# Reading a nanobody's interface with a Tail Collar domain protein, change by change

The target is a bacterial Tail Collar domain protein, and the binder is a nanobody. Residues are numbered sequentially along each chain shown.

Target sequence: MDCPILGMIKLFPFSYIPYGWAACNGSIINIQSNAALYSLLGTQFGGNGSTTFGLPDLRGAELDSNTVYCIAIQGIYPQRQ

Starting nanobody, the first reference: QVQLQESGGGLVQAGGSLRLSCAASGHTFSRLPMGWFRQAPGKEREFVGAIYSIGGTTSYADSVKDRFTISRDNAKNTVYLEMNNLKPEDTAVYYCAALRLFVEGPTPDKLVDYWGQGTQVTVSS

Computed backbone of the complex, before any changes:
Amino acid sequence: MDCPILGMIKLFPFSYIPYGWAACNGSIINIQSNAALYSLLGTQFGGNGSTTFGLPDLRGAELDSNTVYCIAIQGIYPQRQ
Amino acid sequence: QVQLQESGGGLVQAGGSLRLSCAASGHTFSRLPMGWFRQAPGKEREFVGAIYSIGGTTSYADSVKDRFTISRDNAKNTVYLEMNNLKPEDTAVYYCAALRLFVEGPTPDKLVDYWGQGTQVTVSS
Repeated sequence: MDCPILGMIKLFPFSYIPYGWAACNGSIINIQSNAALYSLLGTQFGGNGSTTFGLPDLRGAELDSNTVYCIAIQGIYPQRQ
Repeated sequence: QVQLQESGGGLVQAGGSLRLSCAASGHTFSRLPMGWFRQAPGKEREFVGAIYSIGGTTSYADSVKDRFTISRDNAKNTVYLEMNNLKPEDTAVYYCAALRLFVEGPTPDKLVDYWGQGTQVTVSS
């Protein structure tokens, strides 16, 4: 498997979400444990911006109901250009 | 704020080729993934392909894979869609899009930050 770019999104089978990825289900997660991802996402998907931020909610957008959009919560930080 | 203007659409015979351009204005073009979508008459807008902001990582819909190529020129703030072996079912208004996040796979409309104006592509048999 290629090393993912932090914050990229892929479709996975709902039973095979790999370590380092989270379902795009609108979860609100902690900034302290996800500071690099927060620097990319900000609060555009929710959260309070002090201790929490949100992941995208892409449920229902899948073309195949056996898949789920997932976001890389670990990976290579994209270089700022 | 980003503004997007497509160009290069037109009428082409089946089997032909066409290259679309999307000129972006705004200071953040080089940091945004870019995509192409299309909408045929009476149908919902569908994903065509996307290109990441860095490198050359691309993703394509199955229906256009191996026929369409997306590229970008960050110095010119322009993204391109090169369409080869065109078929009548490729007839649609084609939209350039600036994306909030890169998706390896079909990109949902929810992740589009800015839409272009659209350019008509018509493929005659």

Structures and outcomes here are both computed: rankings come from predicted interface scores, not from measured affinities.

## 1. Positions 101, 102 and 111

We make three changes in CDR3: L to A at position 101, F to L at position 102 and L to F at position 111. Together they are predicted to diminish binding greatly, so the reference stays. In the reference, L101 packs against the target's I9 and F45, F102 against M8, and L111 against F45 and L58. The variant has no reliable modelled pose, so its new contacts can't be read. One likely factor is that A101 offers much less greasy surface than L.

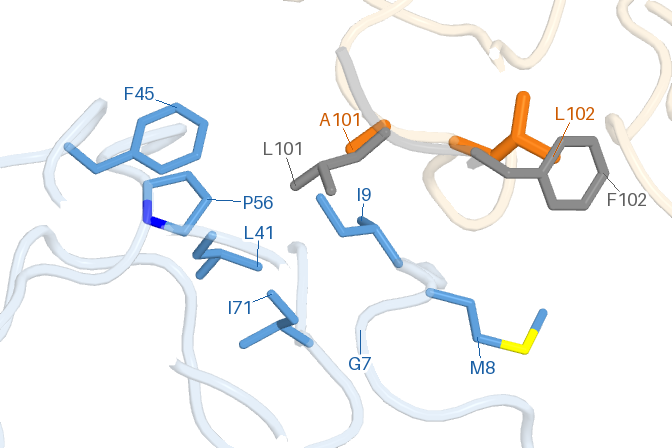
Close-up of L to A at position 101 and F to L at position 102, old side chains gray, new ones orange and target residues blue, including I9, L41 and F45; the variant is laid onto the earlier design's pose. Dashes in these pictures mark polar contacts in a single prediction; only those that persist from model to model count as bonds in the text.

## 2. Positions 31 and 110

Next come R to P at position 31, in CDR1, and K to Y at position 110, in CDR3. The modelled interaction gets much weaker, and the reference is unchanged. R31 sits near the target's R80, which has the same charge. K110 hydrogen-bonds to the backbone of the target's D57 and packs on L58. The model can't place this variant with confidence. Perhaps Y110 suffers from lacking the positive charge that K brings near acidic D57.

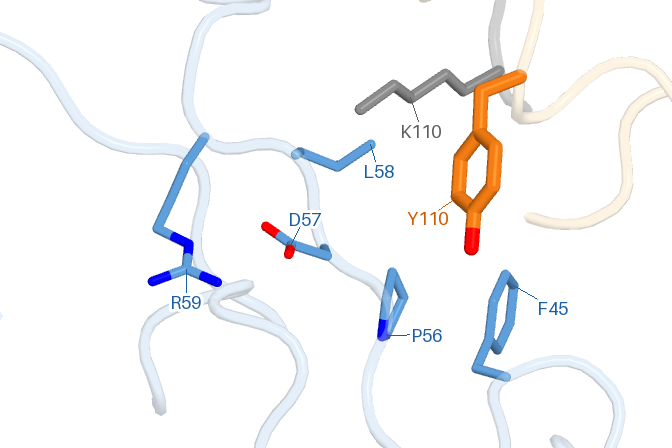
Close-up of K to Y at position 110, with target residues including D57, L58 and R59.

## 3. Positions 31 and 102

This round pairs R to A at position 31 with F to M at position 102. It is predicted to diminish binding, and we keep the reference. A31 has no lasting contact with the target. M102 keeps its backbone-to-backbone hydrogen bond with the target's I9, but its side chain now lies on I5 instead of M8. L111 picks up a contact with I9. Losing the M8 contact may be part of the cost, though the pairing hides each change's share.

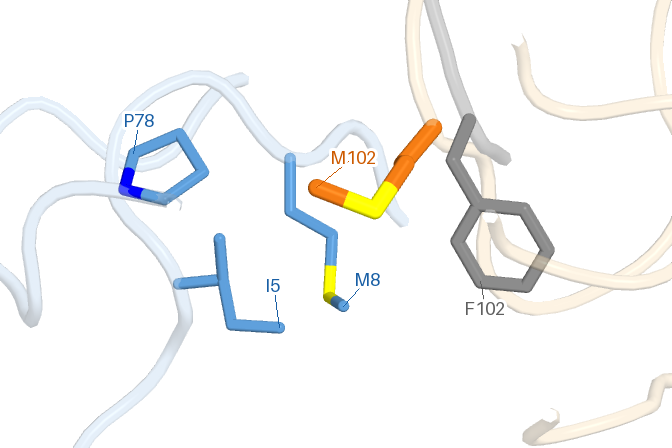
Close-up of F to M at position 102, with the target's I5, M8 and P78.

## 4. Positions 52 and 111

Now Y becomes F at position 52, in CDR2, and L becomes V at position 111. The modelled interaction gets weaker, so the reference holds. Y52 packed on the target's I5, whereas F52 packs on P78. V111 keeps L58 but loses F45, plausibly because V is smaller than L. Nearby, T57 and F102 gain contacts with I5, while P108 loses A61.

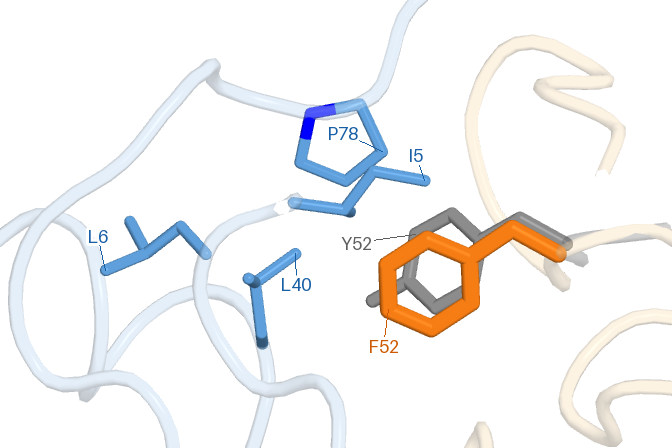
Close-up of Y to F at position 52, with target residues including I5 and P78; the old binder is laid onto the new pose.

## 5. Positions 100 and 110

Two basic residues in CDR3 change: R to K at position 100 and K to R at position 110. This round is predicted to boost binding, and the variant becomes the new reference. K100 gives up a hydrogen bond to the target's Q44 and packs on F45 instead. R110 keeps L58 and the hydrogen bond to the backbone of D57, and adds one to the backbone of R59. R has more hydrogen-bonding groups than K, which probably helps it serve both.

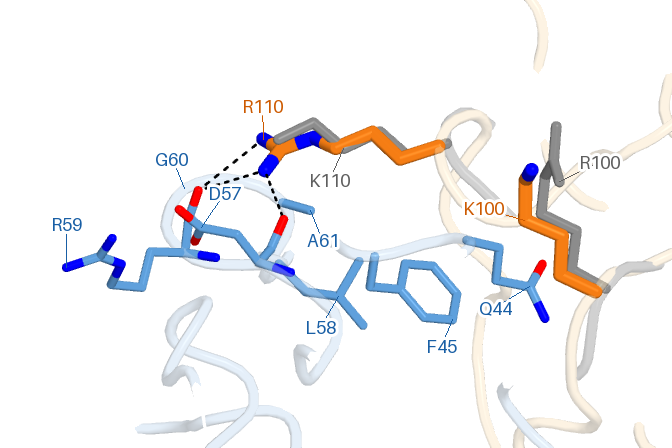
Close-up of K to R at position 110 and R to K at position 100, with target residues including F45, D57, L58 and R59.

## 6. Positions 101 and 111

On the new reference, L becomes E at position 101 and I at position 111. Predicted binding drops sharply, and the change is not carried forward. L101 packs on the target's I9 and F45, and L111 on F45 and L58. No trustworthy pose emerges for the variant. A negative charge at 101 probably suits those greasy neighbors badly; the effect of I111 can't be separated.

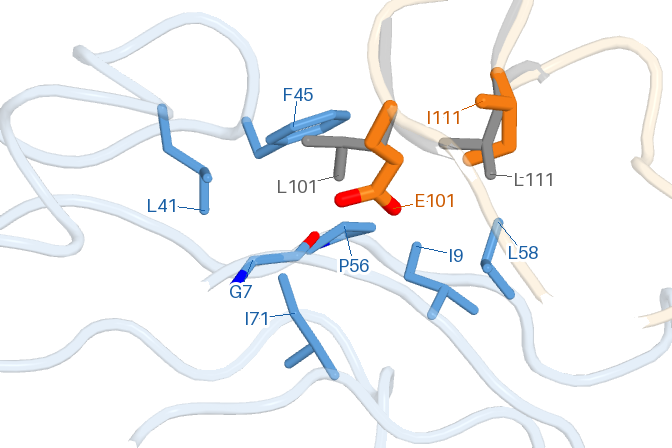
Close-up of L to E at position 101 and L to I at position 111, with target residues including I9, F45 and L58; the variant is laid onto the earlier design's pose.

## 7. Positions 52 and 106

Here we test Y to R at position 52 with P to L at position 106. The modelled interaction gets much weaker, and the reference remains. Y52 packs on the target's I5. P106 packs on L63, and its backbone hydrogen-bonds to Y69. The variant's placement is too uncertain to show what replaces these contacts. A charged R is likely a poor partner for greasy I5.

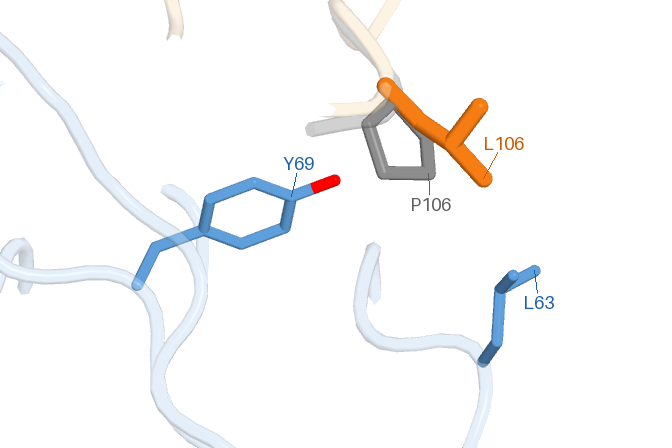
Close-up of P to L at position 106, with the target's L63 and Y69.

## 8. Positions 100, 101 and 108

Three CDR3 changes arrive together: K to Q at position 100, L to V at position 101 and P to L at position 108. They are predicted to diminish binding by a wide margin, so nothing carries over. In the reference, K100 packs on the target's F45, L101 on I9 and F45, and P108 on L58, A61 and Y69. The variant's pose is not dependable. V101 is smaller than L, which may leave its neighbors less well covered.

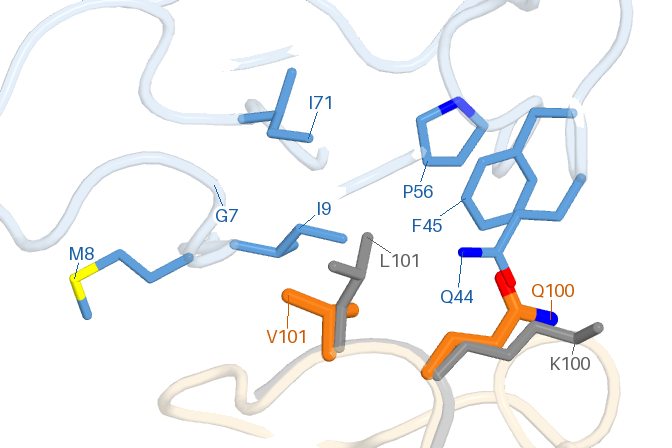
Close-up of L to V at position 101 and K to Q at position 100, with target residues including I9, Q44 and F45; the variant is laid onto the earlier design's pose.

## 9. Positions 54 and 101

This round shortens I to V at position 54, in CDR2, and swaps L for T at position 101. The modelled interaction gets far weaker; the reference stands. V54 keeps the target's Q79 but loses P78. T101 still packs on I9 and gains a hydrogen bond to the backbone of G7, yet it loses F45. That new polar contact apparently doesn't make up for the lost greasy ones.

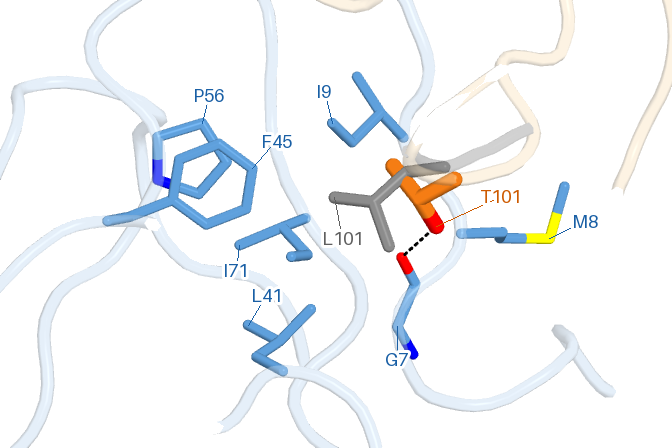
Close-up of L to T at position 101, with target residues including G7, I9 and F45.

## 10. Positions 31 and 110

Both changes remove an R: R to V at position 31 and R to E at position 110. The pair is predicted to diminish binding severely, and we return to the reference. R31 only grazes the target's R80. R110 packs on L58 and hydrogen-bonds to the backbones of D57 and R59. The variant's pose can't be relied on, but E110 would bring a negative charge close to D57, a likely source of repulsion.

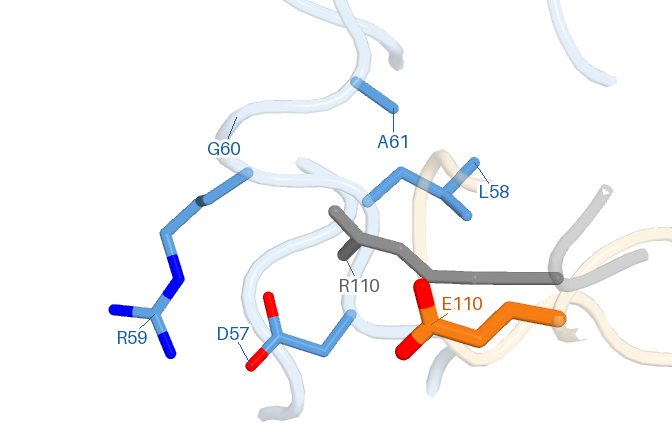
Close-up of R to E at position 110, with target residues including D57, L58 and R59; the variant is laid onto the earlier design's pose.

## 11. Positions 103 and 111

Two side chains grow: V to L at position 103 and L to F at position 111. Predicted binding falls steeply, leaving the reference in place. V103 packs on the target's I9 and Y69, and L111 on F45 and L58. With no confident model of the variant, crowding by the larger groups is only a possibility.

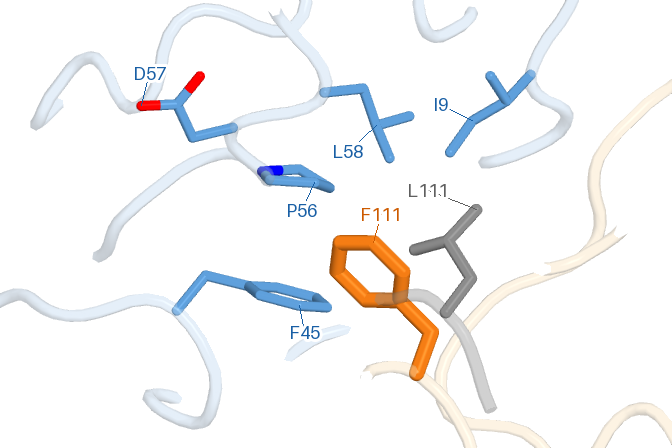
Close-up of L to F at position 111, with target residues including I9, F45 and L58.

## 12. Positions 52 and 102

Y to F at position 52 returns, now with F to N at position 102. The modelled interaction gets stronger, and this variant becomes the reference. F52 packs on the target's I5 and also M8; losing Y's polar hydroxyl may suit these greasy residues. N102 keeps both the M8 contact and the backbone-to-backbone hydrogen bond with I9. Elsewhere, I54 trades Q79 for I5, L101 gains L41, and P106 gains L11. Neither change can claim the gain alone.

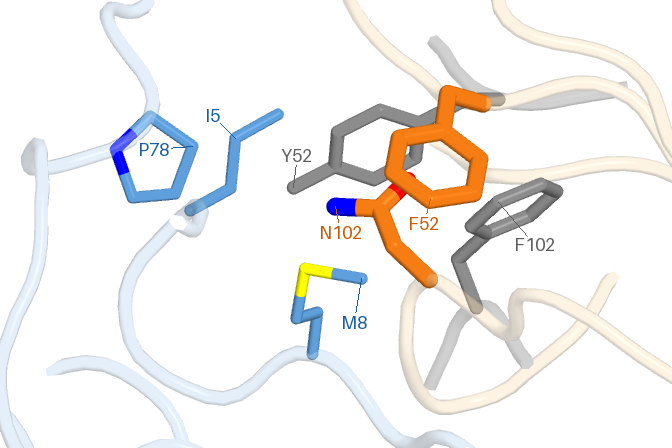
Close-up of F to N at position 102 and Y to F at position 52, with the target's I5, M8 and P78.

## 13. Positions 104 and 108

We change E to D at position 104 and P to R at position 108. This is predicted to diminish binding heavily, and the reference is kept. E104 forms a salt bridge with the target's K10, packs on M8 and K10, and shares a backbone-to-backbone hydrogen bond with I9. P108 packs on L58, A61 and Y69. The variant's own contacts remain unclear. A large, charged R108 probably fits that mostly greasy site poorly.

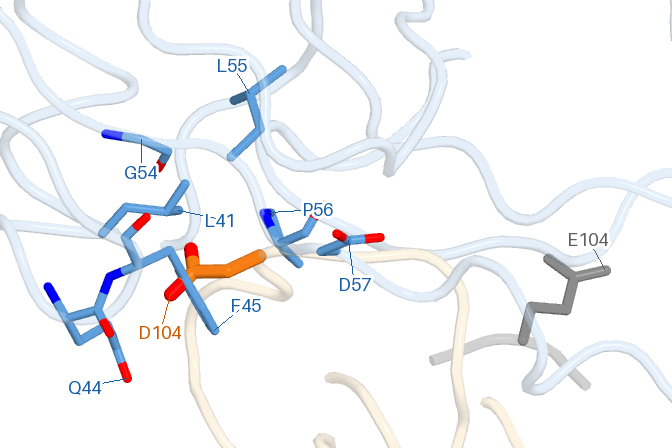
Close-up of E to D at position 104, with target residues including L41, Q44 and F45; the variant is laid onto the earlier design's pose.

## 14. Positions 54 and 111

I to V at position 54 comes back, this time beside L to Y at position 111. The modelled interaction gets much weaker, so the reference doesn't move. V54 merely grazes the target's I5, P78 and Q79. Y111 gains P56 and a hydrogen bond to the backbone of D57, but loses I9. Three neighbors also lose contacts: K100 with F45, L101 with L41, and P108 with Y69. The bulkier Y may be disturbing them.

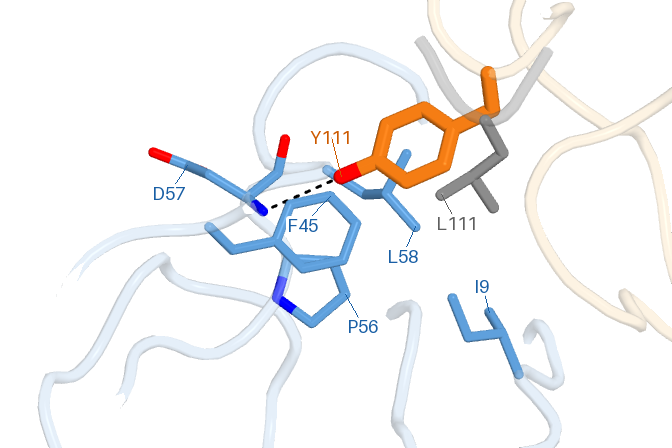
Close-up of L to Y at position 111, with target residues including I9, F45, P56 and D57.

## 15. Positions 29, 57 and 104

Three changes land in three loops: F to R at position 29, T to I at position 57 and E to Y at position 104. Together they are predicted to boost binding, and the variant becomes the reference. The contacts don't explain why. R29 sits near the target's R80, a like charge, and I57 just grazes I5. Y104 keeps K10 packing and the backbone-to-backbone hydrogen bond with I9, but loses the salt bridge and M8. P108 loses A61.

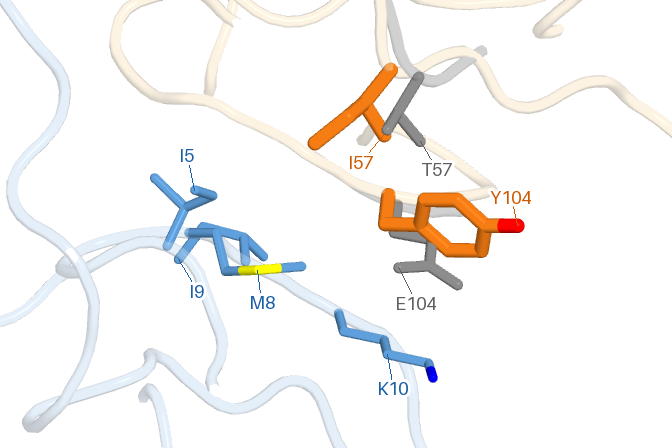
Close-up of E to Y at position 104 and T to I at position 57, with the target's I5, M8, I9 and K10.

## 16. Positions 101 and 107

Now L becomes S at position 101 and T becomes Y at position 107. Predicted binding weakens greatly, and the reference is retained. L101 packs on the target's I9, L41 and F45, while T107 only grazes Y69. In the variant, the binder adopts a different pose, and neither new residue holds a lasting contact. Small, polar S probably offers that greasy patch too little.

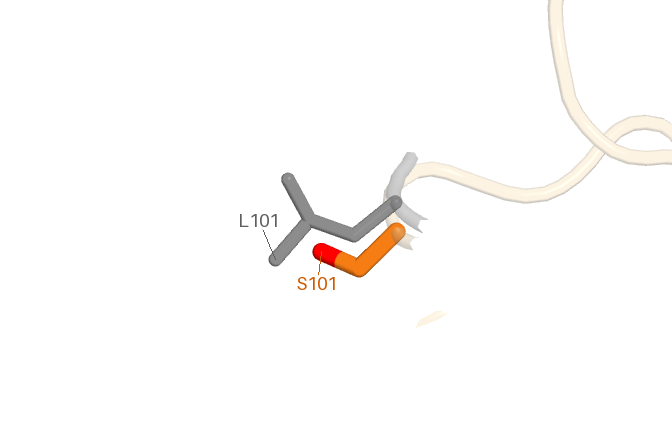
Close-up of L to S at position 101, with the old binder laid onto the new pose and no target residue close enough to be drawn.

## 17. Positions 52 and 110

This round makes F to H at position 52 and puts K back at position 110 in place of R. The modelled interaction gets far weaker, so the reference survives. H52 still packs on the target's I5 and M8. K110 keeps L58 and the hydrogen bond to the backbone of D57, but loses the one to R59. That loss may contribute, though it looks small beside so large a drop.

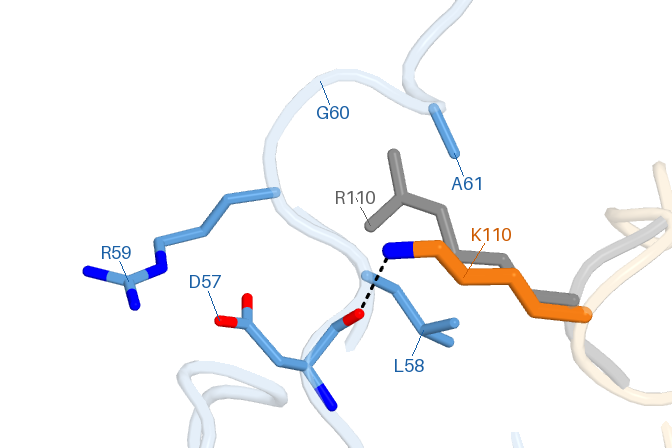
Close-up of R to K at position 110, with target residues including D57, L58 and R59.

## 18. Positions 102 and 108

N becomes H at position 102, and P becomes A at position 108. The pair is predicted to diminish binding strongly, and the reference is not replaced. N102 packs on the target's M8 and shares the backbone-to-backbone hydrogen bond with I9; P108 packs on L58 and Y69. The variant lacks a dependable pose. A108 is smaller than P, which may cost greasy contact.

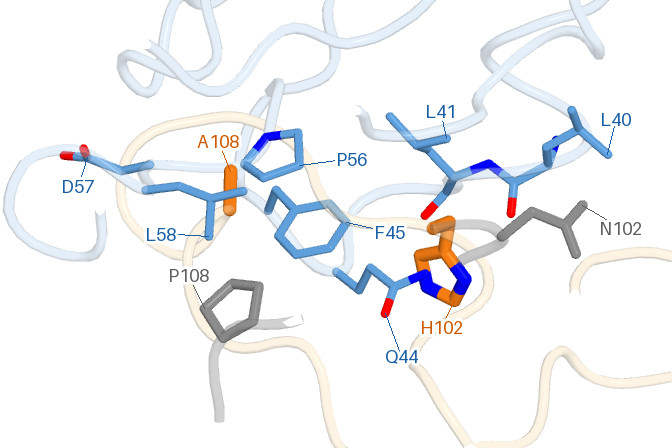
Close-up of N to H at position 102 and P to A at position 108, with target residues including L41, F45 and L58; the variant is laid onto the earlier design's pose.

## The overall best

The best design is the one from round 15, with predicted binding far stronger than the start's: QVQLQESGGGLVQAGGSLRLSCAASGHTRSRLPMGWFRQAPGKEREFVGAIFSIGGITSYADSVKDRFTISRDNAKNTVYLEMNNLKPEDTAVYYCAALKLNVYGPTPDRLVDYWGQGTQVTVSS

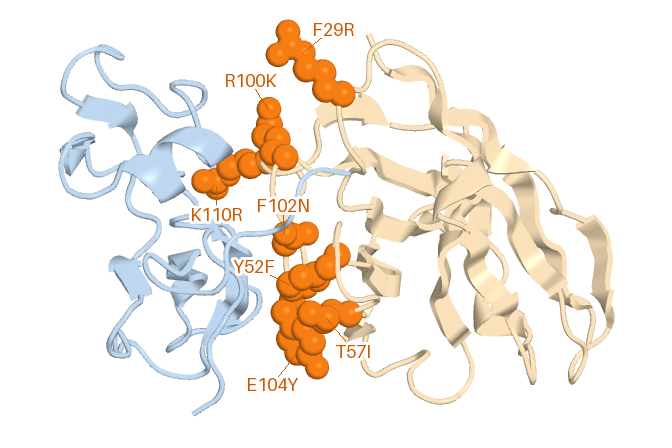
The whole final complex, with the target pale blue, the binder pale orange, and the side chains that differ from the start shown as orange spheres.

## What this target wants from a binder

The predictions favor a greasy CDR3 core. L101 meets the target's I9, L41 and F45, and L111 meets I9, F45 and L58. Every replacement tried at either position came out weaker, whether smaller, larger or polar, though always alongside other changes. P106 and P108 also look worth keeping, on similarly shared evidence.

Position 110 favors R, which reaches the backbones of D57 and R59. Y, E and a return to K all accompanied large losses; avoid a negative charge here.

In CDR2, F52 suits I5 and M8 in the best design, but it did not help in round 4, so its value depends on its surroundings. I54 is favored over the shorter V.

Position 102 favors N, which keeps the M8 contact and the backbone link to I9. Position 104 accepts Y despite the lost salt bridge, for reasons the contacts leave open. R29 and I57 arrived with Y104, so their separate worth is unknown.

Above all, the predictions advise against trimming the greasy core or placing charge in it.